# Tuning a minibinder against a SnoaL-like protein

The target is a SnoaL-like domain-containing protein from Bacillales. Its binding site draws on helices, strands and loops, mixing aromatic and aliphatic side chains with polar ones.

The target sequence, possibly one domain of the full protein: MVSKEIRDIIENYLEAYNSFETERMVELLDSDIKFRNISNGETTTETRGIQAFRELAEQSSTMFSSRRQTITDYSVINDKVEVGIDYEGILAVDFPNGLKSGDKLQLKGKTTFKINEGKISLIEDYS

The starting design, a helical minibinder of 80 residues: SFLERFQNRFLKQAARRAGKKPTKEQVRRAKEILSMYMRGEISWEEALRRASKFMGIEFELFKEVALETLDEAIRNLRFM

Co-folded model of the target and the binder:
């Protein structure tokens, strides 16, 4: 259903994410990469281009001492790939809502990818 | 930054929920106070009490929106 080439790109991206290797994530992106975070149907964060993406990814990475996105399924919708994600992260910082460094955050989500000529051109994180 | 995005969304939501239209100066002052918390200069509760006063919003409502907005922001930290 999803080609091996496309699965490899997505898996390399998530492996880089899981290993805190922001530059390896960036190397897989189109120069005009669009990123959106969508929560309950609302876009809460949006970036365009490599620099803005890198800054967001680096900031997010500092909030965790460990993190892992695990693929649960693939599906194809037109020219996009939808990926089911199980997320686990261990926080590296305290938050005033009671969460503490060392606490585990577990979530289920979806990520939509678009790949153009071997590069990721769109990432939309749904939760 | 995470802090700047949180502050902007939080203050906008708090004003909307309270039916307030704070001035640019009120928003600026509230952001300064919240940043003091983030630098470790004052407690979370002290920051909320002072910021809510500048915004003209009742403390309990302000605090409720802060916690809701923070929970949302934390759950969205997984993004790439």
């Amino acid at each position: 259903m999803v080609s091996k080439e496309i699965r490899d790109i997505i898996e390399n991206y998530l492996e880089a994410y899981n290993s805190f290797e922001t530059e390896r994530m960036v190397e897989l992106l189109d120069s005009d990469i669009k990123f959106r975070n969508i929560s309950n149907g609302e876009t809460t964060t949006e970036t365009r281009g490599i620099q803005a993406f890198r800054e967001l990814a680096e900031q997010s990475s500092t909030m965790f001492s460990s993190r892992r996105q695990t693929i649960t399924d693939y599906s194809v919708i037109n020219d996009k790939v939808e990926v089911g994600i199980d997320y686990e992260g261990i926080l590296a910082v305290d938050f005033p809502n009671g969460l503490k460094s060392g606490d585990k955050l577990q979530l289920k989500g979806k990520t939509t990818f678009k790949i153009n000529e071997g590069k990721i051109s769109l990432i939309e994180d749904y939760s | 930054s995470f802090l700047e995005r949180f502050q902007n969304r939080f203050l906008k939501q708090a004003a909307r929920r309270a039916g307030k239209k704070p001035t640019k100066e009120q928003v600026r002052r509230a952001k300064e106070i919240l940043s003091m918390y983030m630098r470790g200069e004052i407690s979370w509760e002290e920051a909320l009490r002072r910021a809510s006063k500048f915004m003209g919003i009742e403390f309990e409502l302000f605090k409720e929106v802060a916690l809701e907005t923070l929970d949302e922001a934390i759950r969205n930290l997984r993004f790439m």

All structures and binding outcomes here are computer predictions, not measurements. Each trial mutates the baseline, meaning the best binder design so far, and is compared with it.

## Trial 1: R78F and F79G

What happens when R78F and F79G reshape the end of the binder's fourth helix?

Prediction: The pair comes out far ahead and becomes the baseline. Binder Arg78 hydrogen-bonds to the backbone of target Lys110 and Tyr126. Phe78 gives that up and nestles among target Phe64, Tyr87, Glu88, Gly89, Leu105 and Leu107, a largely hydrophobic pocket that plausibly suits a ring better than a charge. Meanwhile, Gly79 only grazes target Phe35 and Asp125, where Phe79 rested. Neither mutation can take sole credit.

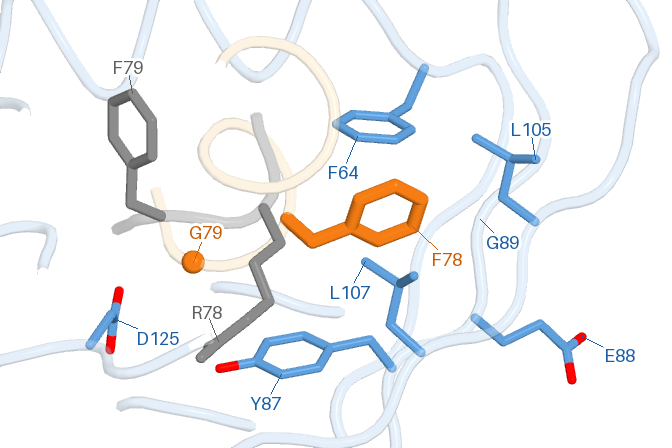
R78F and F79G, with old side chains gray, new ones orange and target residues, including Phe64, Tyr87 and Leu107, blue. Here and below, any dashes link polar atoms that lie close in one sampled model; a bond that most other predictions lack is treated as absent in the text.

## Trial 2: N76E

How does N76E, adding a charge to the fourth helix, fare?

Prediction: Modelled binding is about the same, and the baseline stays. Binder Asn76 hydrogen-bonds to target Ser39 and Thr44, whereas Glu76 bonds to Asn37 and Thr44, apparently an even trade. The salt bridge from binder Arg9 to target Glu42 also disappears.

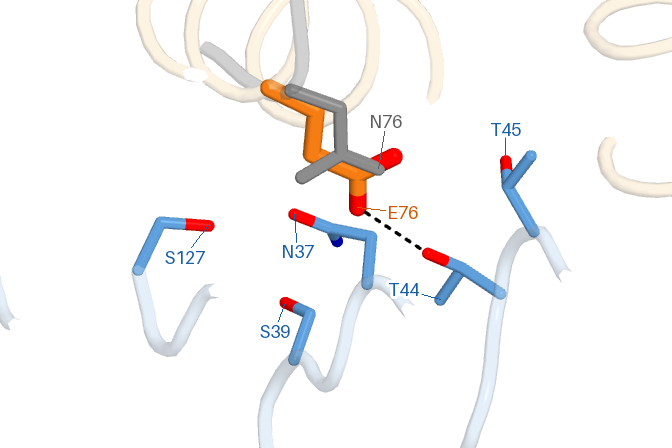
N76E beside target Asn37, Ser39 and Thr44.

## Trial 3: I74F and M80Q

What about I74F in the fourth helix, with M80Q at the binder's tail?

Prediction: This variant is far less likely to bind, by the model. In the baseline, binder Ile74 meets target Phe95 and Leu99, while Met80 lies against target Phe35, Thr45, Leu56 and Ser60. The variant cannot be placed reliably, so added bulk, added polarity or both could be responsible.

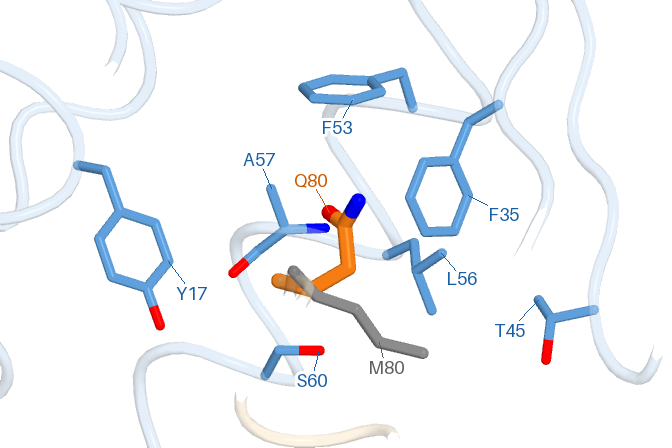
M80Q with target Phe35, Thr45, Leu56 and Ser60.

## Trial 4: F78G

What does removing a side chain with F78G do?

Prediction: It is predicted to weaken binding greatly. Binder Gly78 keeps the backbone hydrogen bonds to target Tyr17 and Gln69 but loses all the ring's packing. Filling the pocket appears to matter beyond anchoring the backbone.

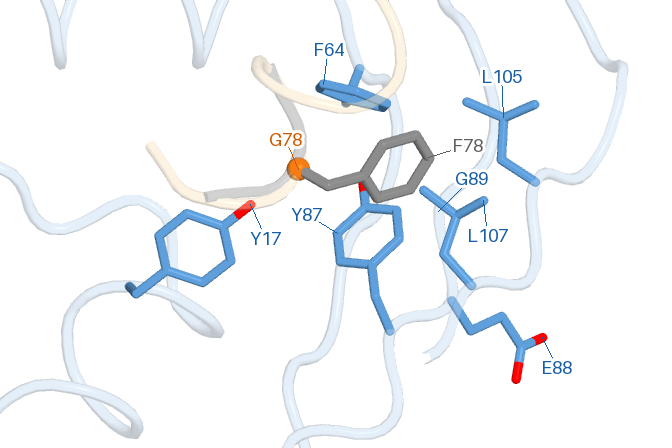
F78G amid target Tyr17, Phe64, Tyr87 and Leu107.

## Trial 5: I74F

How does I74F behave alone?

Prediction: The result is a far poorer predicted binder. With no dependable bound structure, there are no new contacts to inspect, but this mutation alone suffices for a drop like that in trial 3. A rigid ring may not fit where isoleucine meets target Phe95 and Leu99.

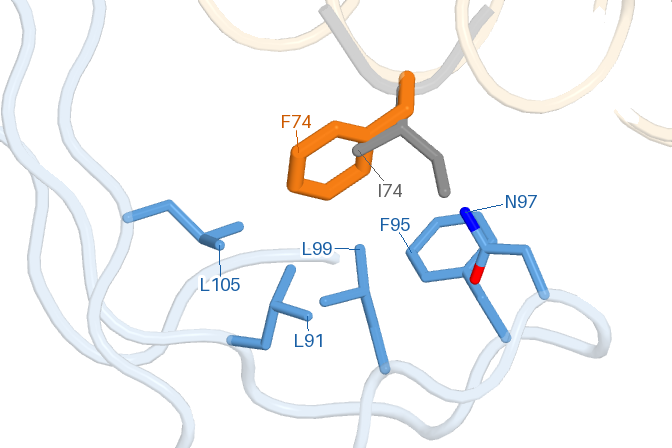
I74F near target Phe95, Asn97 and Leu99.

## Trial 6: F2N and E72K

What follows from pairing F2N in the first helix with E72K in the fourth?

Prediction: The design falls far behind, and its position on the target is uncertain. Baseline Phe2 touches target Met63 and Phe95, and baseline Glu72 lies along target Ser39 and Thr44. Losing a hydrophobic group or reversing a charge could each hurt, and this trial cannot separate them.

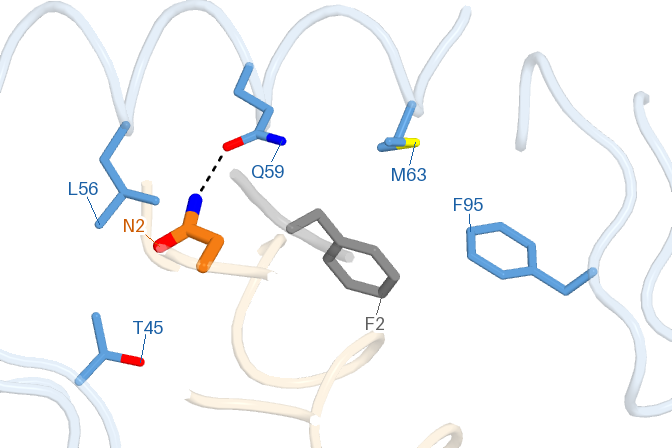
F2N with target Gln59, Met63 and Phe95.

## Trial 7: W44N

Does W44N, in the binder's third helix, change the picture?

Prediction: Binding becomes far less likely, by the model. Binder Trp44 sits against target Pro96, a commonly favorable pairing of aromatic ring and proline. No reliable arrangement emerges for small, polar Asn44, which probably cannot replace that surface and may also support the binder's fold less well.

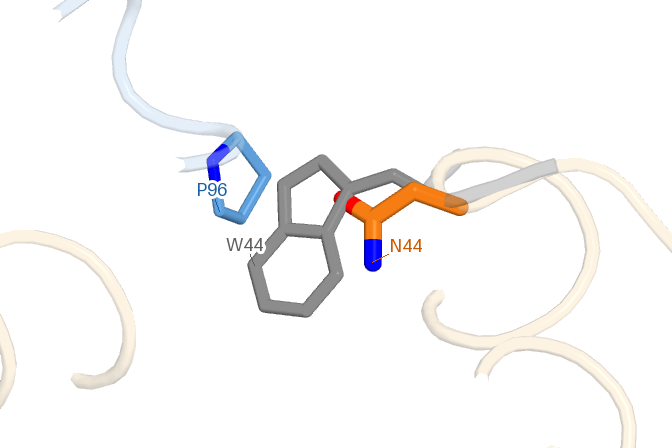
W44N laid onto the earlier design's pose, beside target Pro96.

## Trial 8: M38E

What does M38E do in the binder's second helix?

Prediction: It is predicted to strengthen binding, and it joins the baseline. Neither Met38 nor Glu38 has a consistent contact with the target, so the interface does not explain the gain. An effect on the binder's own stability or charge is possible.

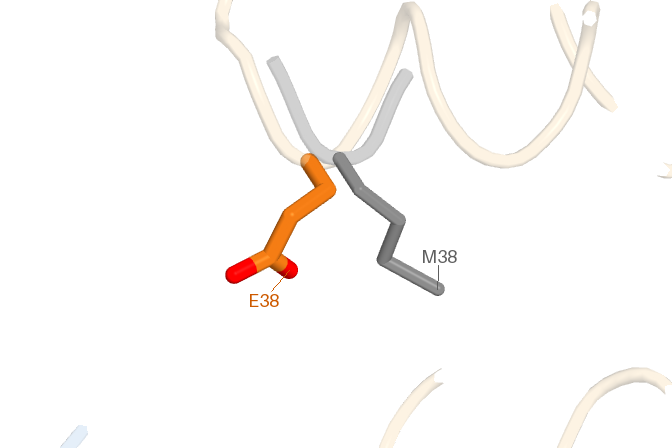
M38E, with no target residue close enough to draw.

## Trial 9: I74Q

How does the fourth helix respond to I74Q?

Prediction: The variant is predicted to bind far worse, and the model cannot settle on a placement. Glutamine's polar amide is probably a poor partner for target Phe95 and Leu99. Together with I74F, this suggests that binder position 74 needs both hydrophobicity and a compact shape.

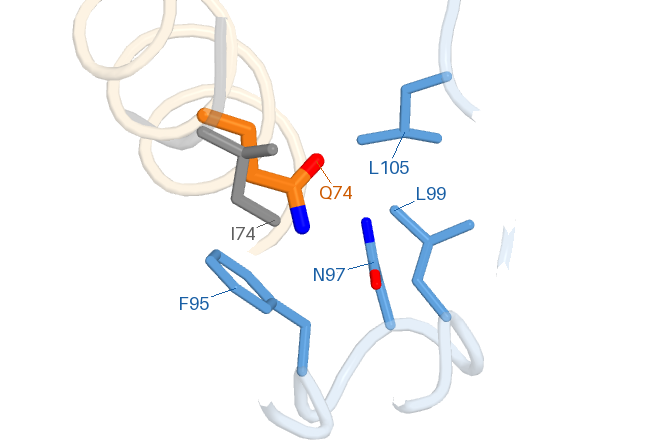
I74Q near target Phe95, Leu99 and Leu105.

## Trial 10: F78S

Where does F78S leave the design?

Prediction: It comes out behind the baseline. Binder Ser78 retains the backbone hydrogen bonds to target Tyr17 and Gln69, but of the ring's packing partners it reaches only Tyr87. As with glycine, an underfilled pocket is the likely cost.

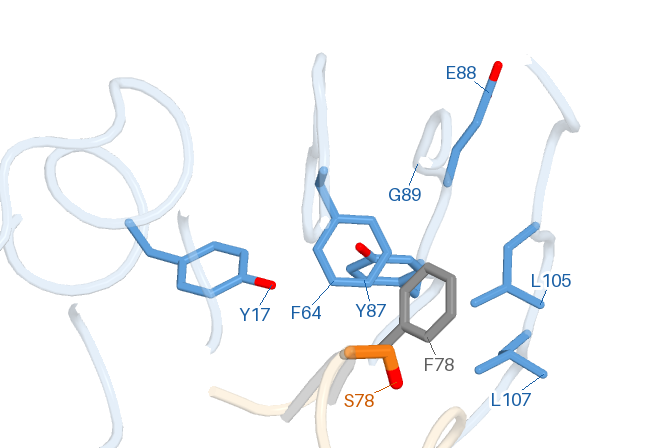
F78S amid target Phe64, Tyr87, Leu105 and Leu107.

## Trial 11: N76G and F78E

What if the fourth helix carries both N76G and F78E?

Prediction: Together they make a far poorer predicted binder. Binder Gly76 loses asparagine's hydrogen bonds to target Ser39, Thr44 and Ser127, and hardly reaches Asn37. Binder Glu78 still contacts target Phe64, Tyr87, Leu105 and Leu107, but brings a charge into oily surroundings. Either change could account for the drop.

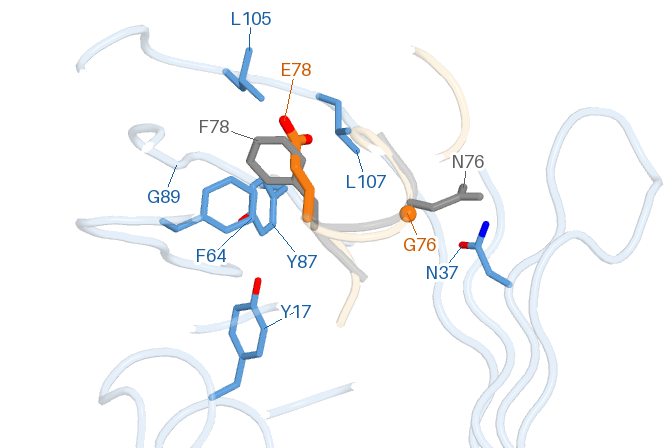
F78E and N76G with target Asn37, Phe64 and Tyr87.

## Trial 12: E72L

What comes of making a fourth-helix position hydrophobic with E72L?

Prediction: The mutation is predicted to weaken binding. Binder Glu72 rests against target Ser39 and Thr44, while Leu72 only brushes Ser39 and Asn40. This polar patch probably offers leucine little. Binder Arg9 also loses its salt bridge to target Glu42.

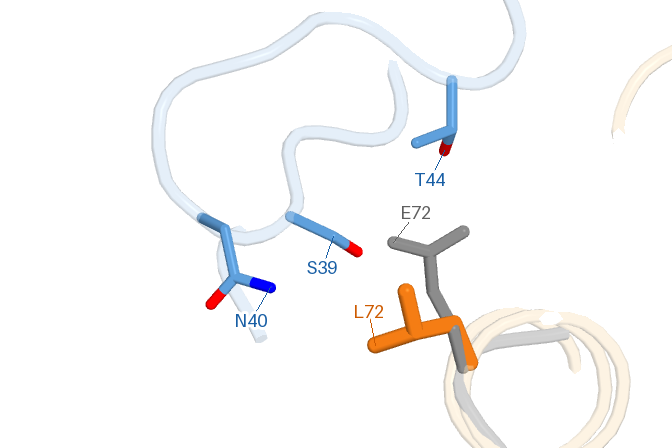
E72L beside target Ser39, Asn40 and Thr44.

## Trial 13: R9A

How does R9A, in the first helix, play out?

Prediction: The model puts it far behind. Binder Ala9 cannot form arginine's salt bridge to target Glu42 and finds no other lasting contact. Yet that bridge also vanishes in trial 2 with no clear penalty, so its loss may be only part of the explanation.

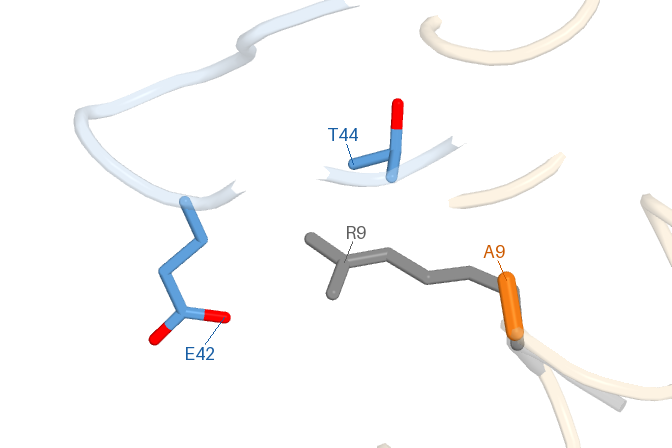
R9A with target Glu42 and Thr44.

## Trial 14: F2L

What does F2L do near the start of the first helix?

Prediction: The two designs are roughly level, so Phe2 stays. Binder Leu2 trades phenylalanine's contacts with target Met63 and Phe95 for Leu56 and Gln59, including a backbone hydrogen bond to the latter. The new contacts seem to compensate for the old.

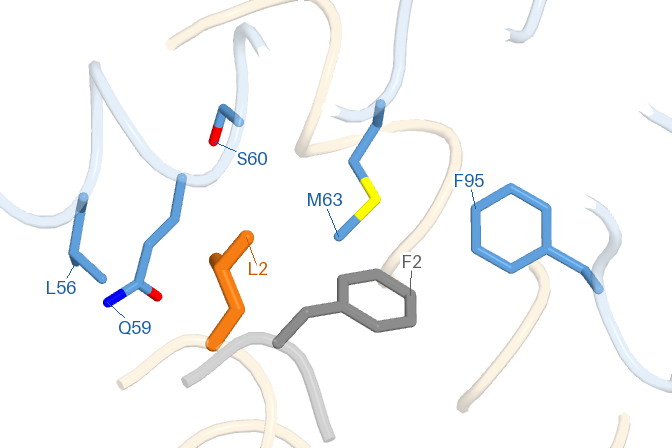
F2L among target Leu56, Gln59, Met63 and Phe95.

## Trial 15: R9P and E72Q

How do R9P and E72Q fare together?

Prediction: The pair is predicted to bind worse. Binder Pro9 loses the salt bridge to target Glu42, and proline tends to disrupt helices. Binder Gln72 gains hydrogen bonds to target Ser39 and Ser127, which might cushion the loss, though neither mutation is tested alone.

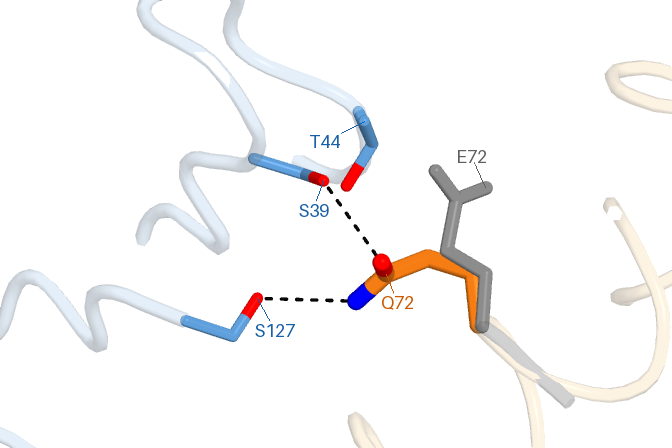
E72Q beside target Ser39, Thr44 and Ser127.

## Trial 16: W44L

What is the effect of W44L in the third helix?

Prediction: It yields a poorer predicted binder. Binder Leu44 still touches target Pro96, presumably with less surface than tryptophan offers. The setback is milder than with asparagine, suggesting that both size and hydrophobicity count here.

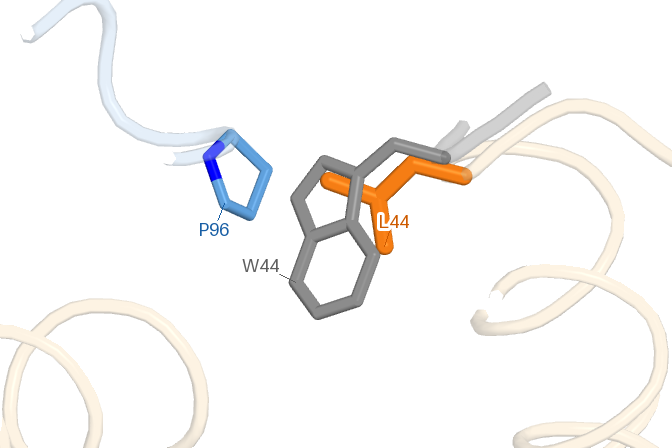
W44L next to target Pro96.

## Trial 17: L3W

What happens when L3W adds bulk to the first helix?

Prediction: The design is more likely to bind, by the model, and becomes the baseline. Neither Leu3 nor Trp3 holds a steady contact with the target. Elsewhere, binder Leu77 gains a backbone hydrogen bond to target Ser60, which may reflect a shift in seating, but the contacts give no direct explanation.

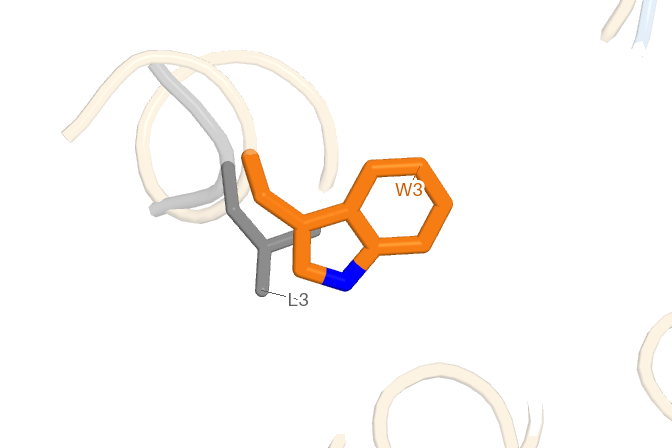
L3W, with no target residue near enough to show.

## Trial 18: S1N

Does S1N, at the binder's amino terminus, make a difference?

Prediction: Computed binding is essentially unchanged, and Ser1 stays. Serine and asparagine both merely skim target Gln59, consistent with a position at the fringe of the interface.

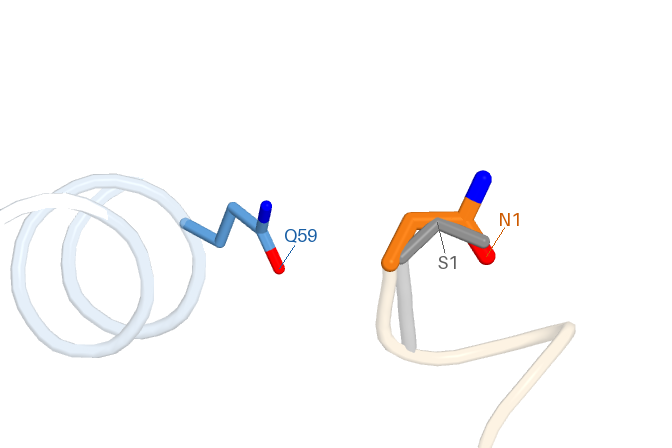
S1N near target Gln59.

## The design with L3W, M38E, R78F and F79G

The best design overall comes from trial 17. It is predicted to bind far better than the start, and the model is confident in its interface.

Its sequence: SFWERFQNRFLKQAARRAGKKPTKEQVRRAKEILSMYERGEISWEEALRRASKFMGIEFELFKEVALETLDEAIRNLFGM

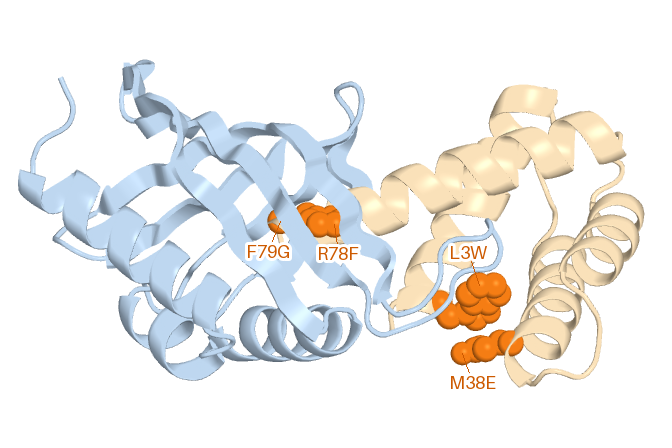
The final complex, with the target pale blue, the binder pale orange and side chains that differ from the start as orange spheres.

## What this target wants from a binder

The predictions favor an interface built around the binder's fourth helix. Position 78 does best with phenylalanine filling the pocket lined by target Phe64, Tyr87, Leu105 and Leu107. Position 74 favors compact, hydrophobic isoleucine against target Phe95 and Leu99. Binder positions 72 and 76 suit polar side chains facing target Ser39 and Thr44, with asparagine or glutamate acceptable at 76.

Beyond that helix, the model prefers a large aromatic at binder position 44 against target Pro96, and arginine at 9 near target Glu42. Position 2 accepts either phenylalanine or leucine. Binder Trp3 and Glu38 are favored too, for reasons the contacts leave open.

The predictions argue against small residues at binder position 78, an aromatic or polar replacement at 74, leucine at 72, and shrinking Trp44 or Arg9. Glutamate at 78, glycine at 76, asparagine at 2, lysine at 72 and proline at 9 also deserve caution, although each appears only alongside another mutation.